The target is peptide deformylase from a member of the Chlamydiota, the enzyme that removes the formyl group from the front end of newly made proteins; the sequence shown may be one domain of it. The binder is a 70-residue minibinder. Every structure and every effect on binding described here was computed, and none was measured.

Target sequence: MQLPLAFYGDPILRKKCARVEQIDSQLKQLVNDMVETLEAHRGIGLAAPQVHHELNLFITKVPIRYKNGKEDSGNLHVFVNPKILAYSEEKNRYTEGCLSIPNVYAPVERPLSITVQYTDLDGKTCVEDFSGLEARCILHENDHINGVLFIDRIKKGNERKQLDPLLKQIKKKYHPKE

Starting design: QLSDEEVDQLMSEVEDFAHGGMLNDEEVRDMYRRGMAVIENKEQFQALSEEQQEILVNVATTLGQILENQ

The two are predicted to dock like this:
Amino acid sequence: MQLPLAFYGDPILRKKCARVEQIDSQLKQLVNDMVETLEAHRGIGLAAPQVHHELNLFITKVPIRYKNGKEDSGNLHVFVNPKILAYSEEKNRYTEGCLSIPNVYAPVERPLSITVQYTDLDGKTCVEDFSGLEARCILHENDHINGVLFIDRIKKGNERKQLDPLLKQIKKKYHPKE
Amino acid sequence: QLSDEEVDQLMSEVEDFAHGGMLNDEEVRDMYRRGMAVIENKEQFQALSEEQQEILVNVATTLGQILENQ
Repeated sequence: MQLPLAFYGDPILRKKCARVEQIDSQLKQLVNDMVETLEAHRGIGLAAPQVHHELNLFITKVPIRYKNGKEDSGNLHVFVNPKILAYSEEKNRYTEGCLSIPNVYAPVERPLSITVQYTDLDGKTCVEDFSGLEARCILHENDHINGVLFIDRIKKGNERKQLDPLLKQIKKKYHPKE
Repeated sequence: QLSDEEVDQLMSEVEDFAHGGMLNDEEVRDMYRRGMAVIENKEQFQALSEEQQEILVNVATTLGQILENQ
């Protein structure tokens, strides 16, 4: 089932999420619903708080771009109770967007590569290295489960201020009483 | 001027980006260039749905601002 999104201004996007205690049929159903939601919106990552669940859980499906200009949708990754063990000193820059902050985009610097410990849906502990776009997406989603939004990571204050009118429009649209 | 197929491909990419995609600096420049080419072609732009027109203009405006800030 496609799940409703949480939008900028919703308090759930600022919460530090809770550890997943069991990988049971309910959690697997939530993951299936999150995958359906991600695909319906054509996104590349989705964290549980973005669909109103305060859990240390996110998914990524990062496209693979080939030199001939073609893309594959990439593989689904499911991260239960993830922890970033290491960050490269080298950084890169991507212009990021977010399903929960529509029509807002900004350049953000993050580590080029990371080492992630996580549990998969079979209950296995995994330790894996990621780099480039996939690392970028994982860092973005990991921020969500810690109550951090990509707009918090914009270095230049004038560039961050330029977003204020757009952020106000989102609050008016999705939180009109507030 | 983009072909019809290139416009369709651009709009697919624009929609993907608009929904939480991520672009490096070269991809920002390329999407901006192609986006402006469609906006400036009245016939191609008017062939888009109202939703597509809105998304394309919003994305192109934002990418243009990002490029000016660099």

The site on the target combines several surfaces. Loops supply R42, G43, I44, G97, C98, L99, N103, V104 and Y105; strands supply R65, R93, Y94, T95, E96, A106 and P107; helices supply H41, L133, R136, C137, H140, E159, Q162 and L166. It is therefore part greasy, part charged, with exposed backbone along the strand and loops.

In the starting model, the binder's first helix placed S12, E15 and D16 near the target's R42, and F17 against T95 and Y105. In the loop that follows, M22 sat among I44, E96, L133, R136, C137 and H140, while the backbones of G21 and L23 paired with those of G97 and T95. On the second helix, D25 and E27 formed salt bridges with R93 and R65. The fourth helix laid V59, T62 and I66 on Y105, with Q65 and N69 near Q162 and E159.

The first variant carried E15Y, on the first helix, and I66Y, on the fourth. It was expected to be a weaker binder than the starting design, which remained the running best. E15 had formed a salt bridge with the target's R42; Y15 only rested against it. Y66 kept I66's packing on Y105 and P107, added A106, and made a hydrogen bond to the backbone of Y105. Elsewhere, M22 lost L133, and N69 lost both E159 and Q162. Giving up a negative charge beside R42 probably hurt, but the two mutations were not separated.

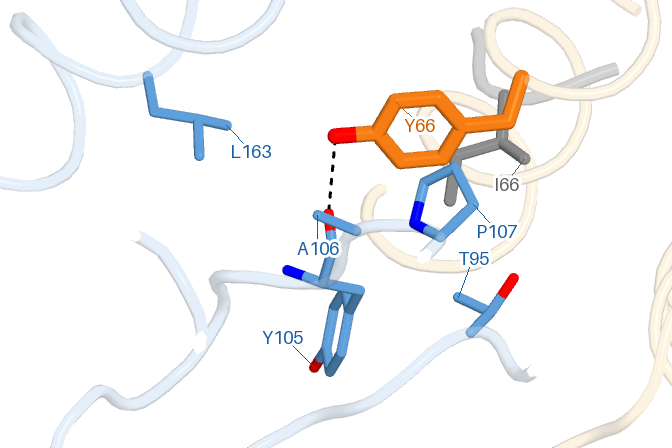
I66Y beside the target's T95, Y105, A106, P107 and L163, with the old side chain in gray, the new one in orange and the target's residues in blue. Each close-up shows one of several predicted models, with close polar atoms joined by dashes; the description keeps to bonds found in a majority of the models.

The next variant joined M22F, in the loop after the first helix, to D30S on the second helix. The calculation favored it, and both mutations were carried into the running best. F22 held all of M22's contacts, I44, E96, L133, R136, C137 and H140, and added Y94. A flat aromatic ring probably suits this mixed pocket, which has an aromatic residue at its edge. Residue 30 had no steady contact with the target before or after, so nothing at the interface shows what D30S contributed.

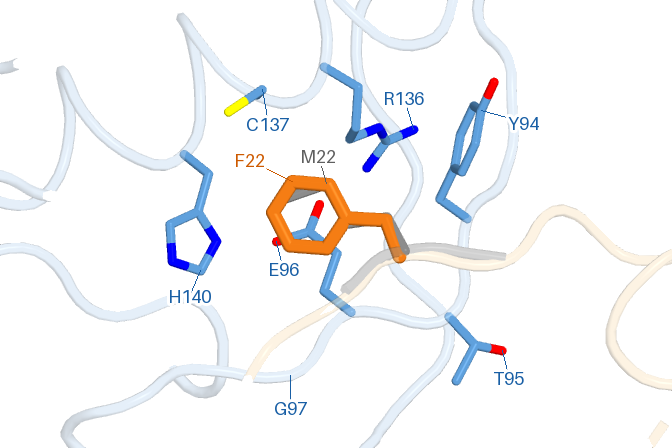
M22F among the target's Y94, T95, E96, G97, R136, C137 and H140.

A18E, near the end of the first helix, was then combined with L23M in the loop. This variant was disfavored by the calculation, and the running best stood. A18 had made a hydrogen bond from its own backbone to Y105; with E18 that bond was gone, leaving only slight contact with N103 and Y105. M23 kept the backbone pairing with T95. The lost bond, together with a bulkier, charged side chain at position 18, is a plausible reason, though L23M may have played a part.

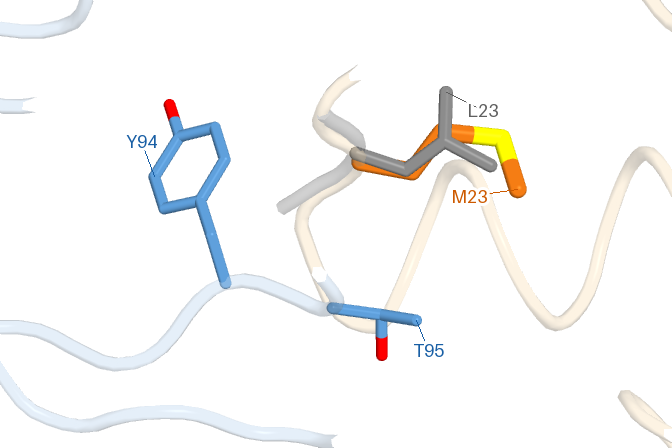
L23M beside the target's Y94 and T95.

D25K, on the second helix, and N69E, near the end of the fourth, came next. Together they were expected to make a much weaker binder, and neither was kept. D25 had formed a salt bridge with R93, and K25 put a positive charge near that positive residue. N69 had packed on E159 and hydrogen-bonded to Q162, whereas E69 set a negative charge close to E159. I66 also lost Y105, and Q70 lost R93. Like charges at both places probably account for much of the drop, in shares that cannot be assigned.

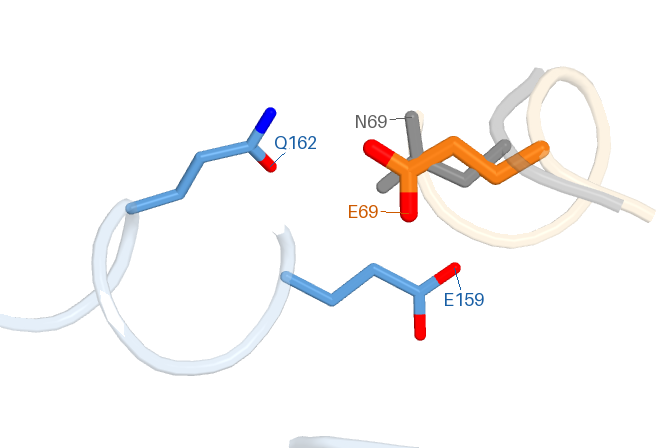
N69E beside the target's E159 and Q162.

T62Q, in the middle of the fourth helix, was tried alone. It was expected to be a stronger binder and became the running best. T62 had only packed on Y105. Q62 kept that packing, reached L166, and made side-chain hydrogen bonds to the backbones of N103 and Y105; V59 packed on Y105 as well. The likely advantage is a side chain long enough to pack and polar enough to bond with exposed backbone.

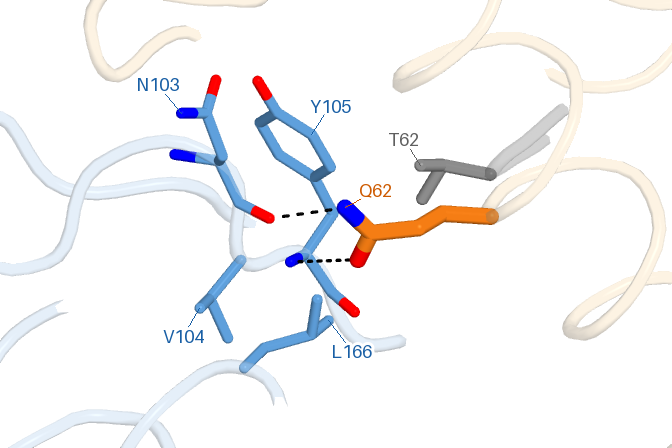
T62Q beside the target's N103, V104, Y105 and L166.

L23E, in the loop, was paired with Q62M, at the position just described. The calculation strongly disfavored the pair, and Q62 and L23 stayed. E23 kept the backbone pairing with T95. M62 still packed on Y105 and L166 but, having no polar group to offer, lost both hydrogen bonds to the target's backbone. S12's bond to R42 and A18's to Y105 disappeared too. The loss at position 62 probably mattered, but the new charge at position 23 may have contributed just as much.

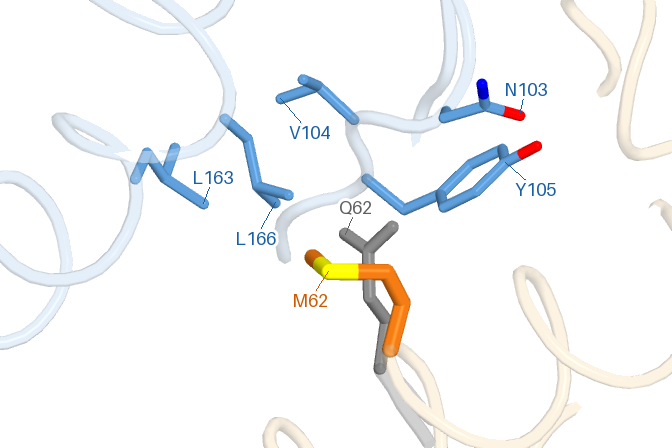
Q62M beside the target's N103, V104, Y105, L163 and L166.

E15P, within the first helix, was tested by itself. It was expected to be a weaker binder, so E15 remained. In the running best neither residue at this position had a steady contact with the target, so the cause must lie elsewhere. S12 lost its hydrogen bond to R42 and A18 its backbone bond to Y105, while V28 gained packing on T95. Proline fits poorly inside a helix, and a disturbed first helix would be consistent with those losses.

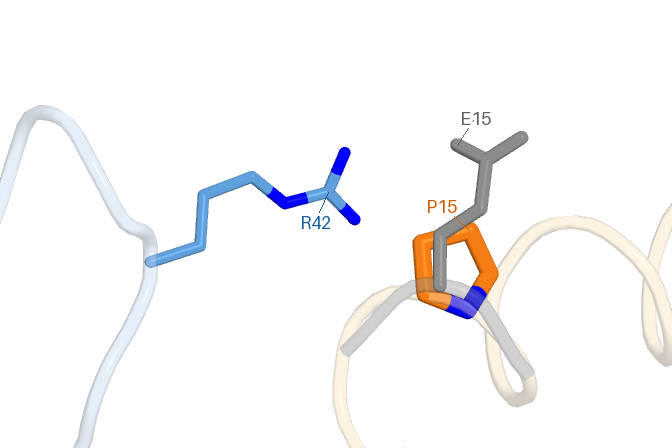
E15P near the target's R42.

V59Y, on the fourth helix, was also a single mutation. The calculation disfavored it, and V59 was retained. Y59 packed on Y105 just as V59 had. F17 gained E96 and H19 gained L99, while A18 lost its backbone bond to Y105. These contacts do not clearly explain the result.

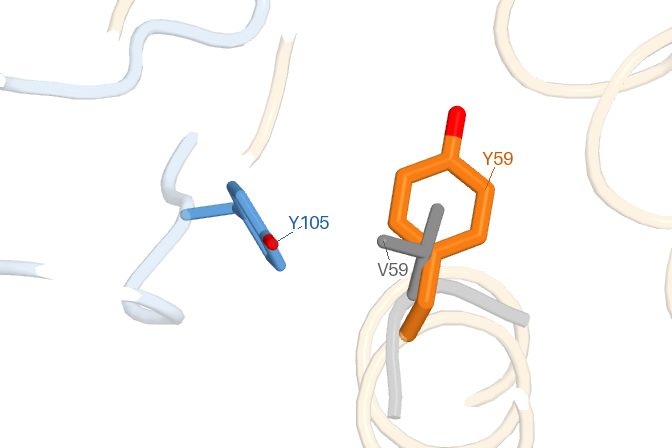
V59Y beside the target's Y105.

F17Y, on the first helix, and F22H, in the loop pocket, were combined. This variant was expected to be a much weaker binder, leaving the running best in place. F17 had packed on T95 and Y105, and Y17 only grazed Y105. H22 touched the same seven target residues as F22, so a list of neighbors does not show the cost there. Both changes made a greasy aromatic more polar, which probably suits these surfaces less, but the blame cannot be divided.

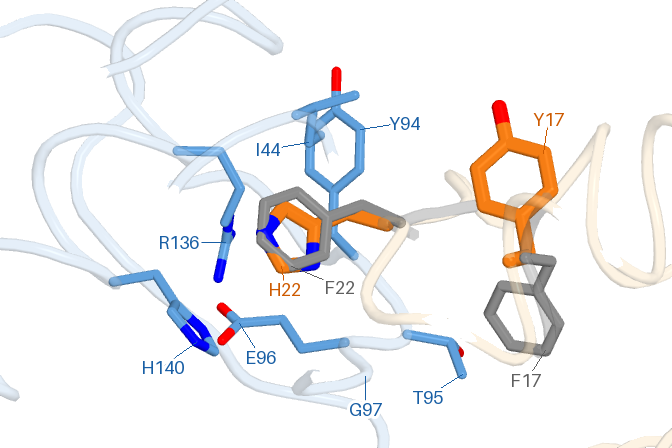
F22H and F17Y among the target's I44, Y94, T95, E96, G97, R136 and H140.

F17M was next, together with D25G on the second helix. The calculation put this variant level with the running best, which was not replaced. M17 still packed on T95 and Y105 and added E96, so a flexible greasy side chain covered much the same surface. G25 lost the salt bridge with R93, and A18 lost its backbone bond to Y105. Either these changes each mattered little or gains and losses offset one another.

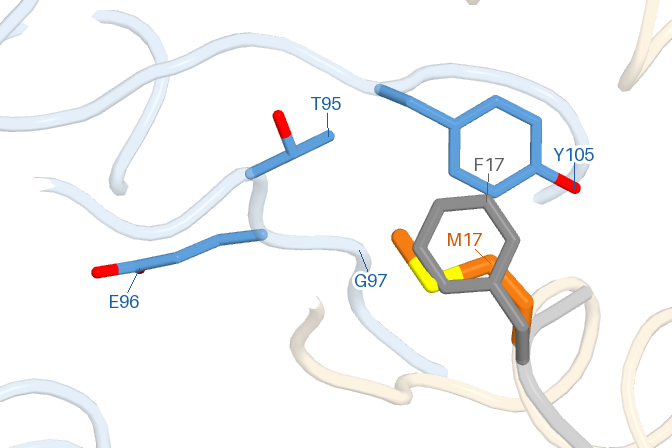
F17M beside the target's T95, E96, G97 and Y105.

Q62W brought a large aromatic to the middle of the fourth helix. It was expected to be a weaker binder, and Q62 stayed. W62 kept a hydrogen bond to the backbone of N103 but lost the one to Y105, while packing widely on N103, V104, Y105, L163 and L166. Around it, V59 lost Y105, Q65 lost Q162 and N69 lost E159. The bulk of tryptophan probably displaced its neighbors, costing more than its own packing returned.

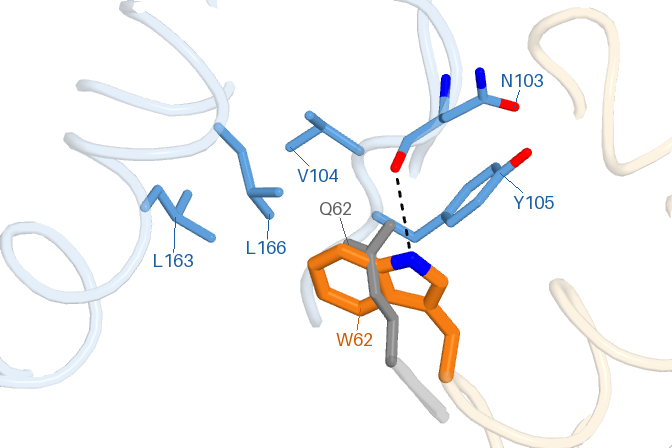
Q62W beside the target's N103, V104, Y105, L163 and L166.

F22W, in the loop pocket, was joined by E27D on the second helix. The calculation disfavored the variant, and F22 and E27 were kept. W22 held most of the pocket, lost Y94, and gained packing on G97 with a hydrogen bond to its backbone. D27 kept the salt bridge with R65. However, G21 lost its backbone pairing with G97, and S12 its bond to R42. The larger ring may have crowded the loop, though E27D was not tested alone.

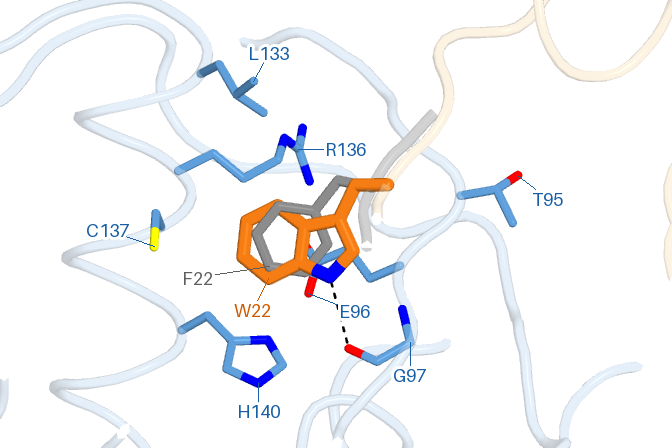
F22W among the target's T95, E96, G97, L133, R136, C137 and H140.

V59M returned to the fourth helix as a single mutation. It was predicted to bind about as well as the running best, which therefore stayed unchanged. M59 packed on Y105, as V59 did. F17 gained E96, V28 gained T95, and N58 gained a hydrogen bond to the backbone of N103; A18 lost its bond to Y105 and Q65 its packing on Q162. Another greasy, unbranched side chain seems to be tolerated here.

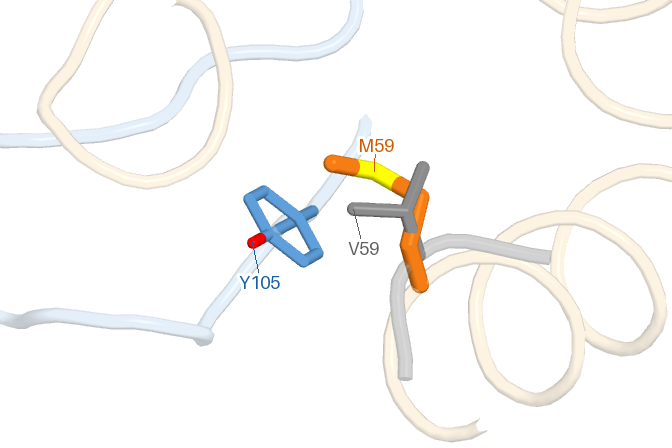
V59M beside the target's Y105.

G20N, in the loop, was combined with Q62F. This was expected to be a weaker binder, and neither mutation was carried forward. G20 had only skimmed G97, C98 and L99, whereas N20 packed on G43 and L99 and hydrogen-bonded to the backbone of G45. E15 regained its salt bridge with R42, and Q70 gained a bond to R93. F62 packed on V104, Y105, L163 and L166 but lost both of Q62's backbone hydrogen bonds, and Q65 lost Q162. Those lost bonds are a likely cost, although G20N could also have contributed.

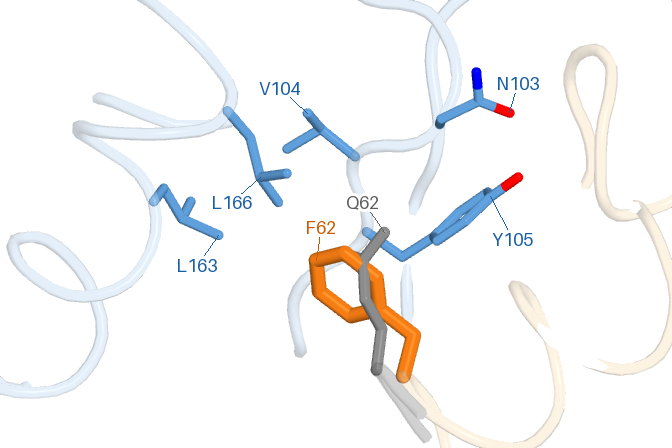
Q62F beside the target's N103, V104, Y105, L163 and L166.

F17E, on the first helix, and Q65Y, on the fourth, were made together. The calculation strongly disfavored them, and the running best held. E17 swapped F17's packing on T95 and Y105 for a hydrogen bond to the backbone of N103. Y65 kept Q162 and added E159. The binder also settled differently on the target: L23 now packed on T95 and Y105, and G20 paired with the backbone of R42, but A18's bond to Y105, D25's salt bridge with R93 and Q62's packing on Y105 were lost. A charge replacing a greasy ring is a likely contributor, though Q65Y cannot be cleared.

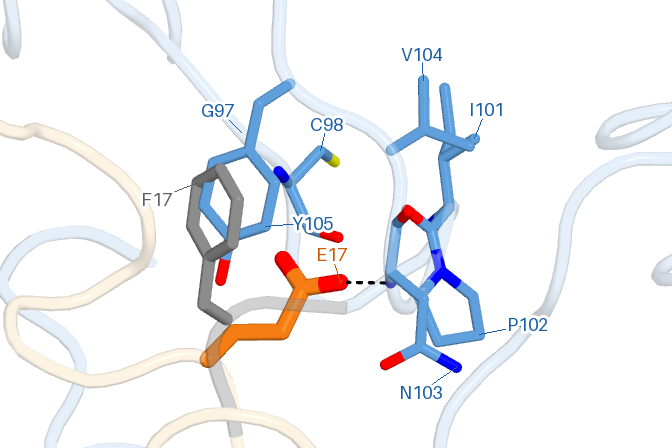
F17E near the target's G97, C98, I101, P102, N103, V104 and Y105, with the old binder laid onto the new pose.

The overall best design carried M22F, D30S and T62Q, and was predicted to be a far stronger binder than the starting design.

Final design: QLSDEEVDQLMSEVEDFAHGGFLNDEEVRSMYRRGMAVIENKEQFQALSEEQQEILVNVATQLGQILENQ

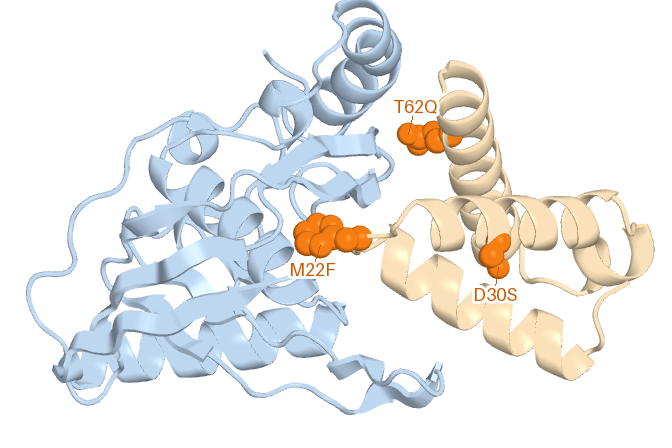
The whole final complex, with the target in pale blue, the binder in pale orange, and the side chains that differ from the start shown as orange spheres.

For this target, the predictions favor a binder whose loop places a phenylalanine at position 22, among I44, Y94, E96, L133, R136, C137 and H140. Methionine was predicted to do less well there, and histidine and tryptophan also fell short, though each came with a second mutation. Position 62 is the clearest lesson: it wants glutamine, which can pack on Y105 and L166 while bonding to the backbones of N103 and Y105. Tryptophan alone was worse, and methionine and phenylalanine were worse in company, so added greasy bulk is best avoided.

Position 17 appears to need a greasy side chain against T95 and Y105. Methionine was tolerated beside D25G, while the variants with tyrosine or glutamate fared much worse. Position 59 accepts valine or methionine, but not tyrosine. Around these, acidic side chains at positions 16 and 27 match the target's R42 and R65. One at position 25 matches R93, although its loss with F17M cost nothing overall; a positive charge there is the greater concern, as is a negative one at position 69 beside E159. Finally, the predictions favor leaving the first helix free of proline at position 15 and keeping alanine at position 18, and they keep the loop's backbone pairing with G97 and T95 in the best design.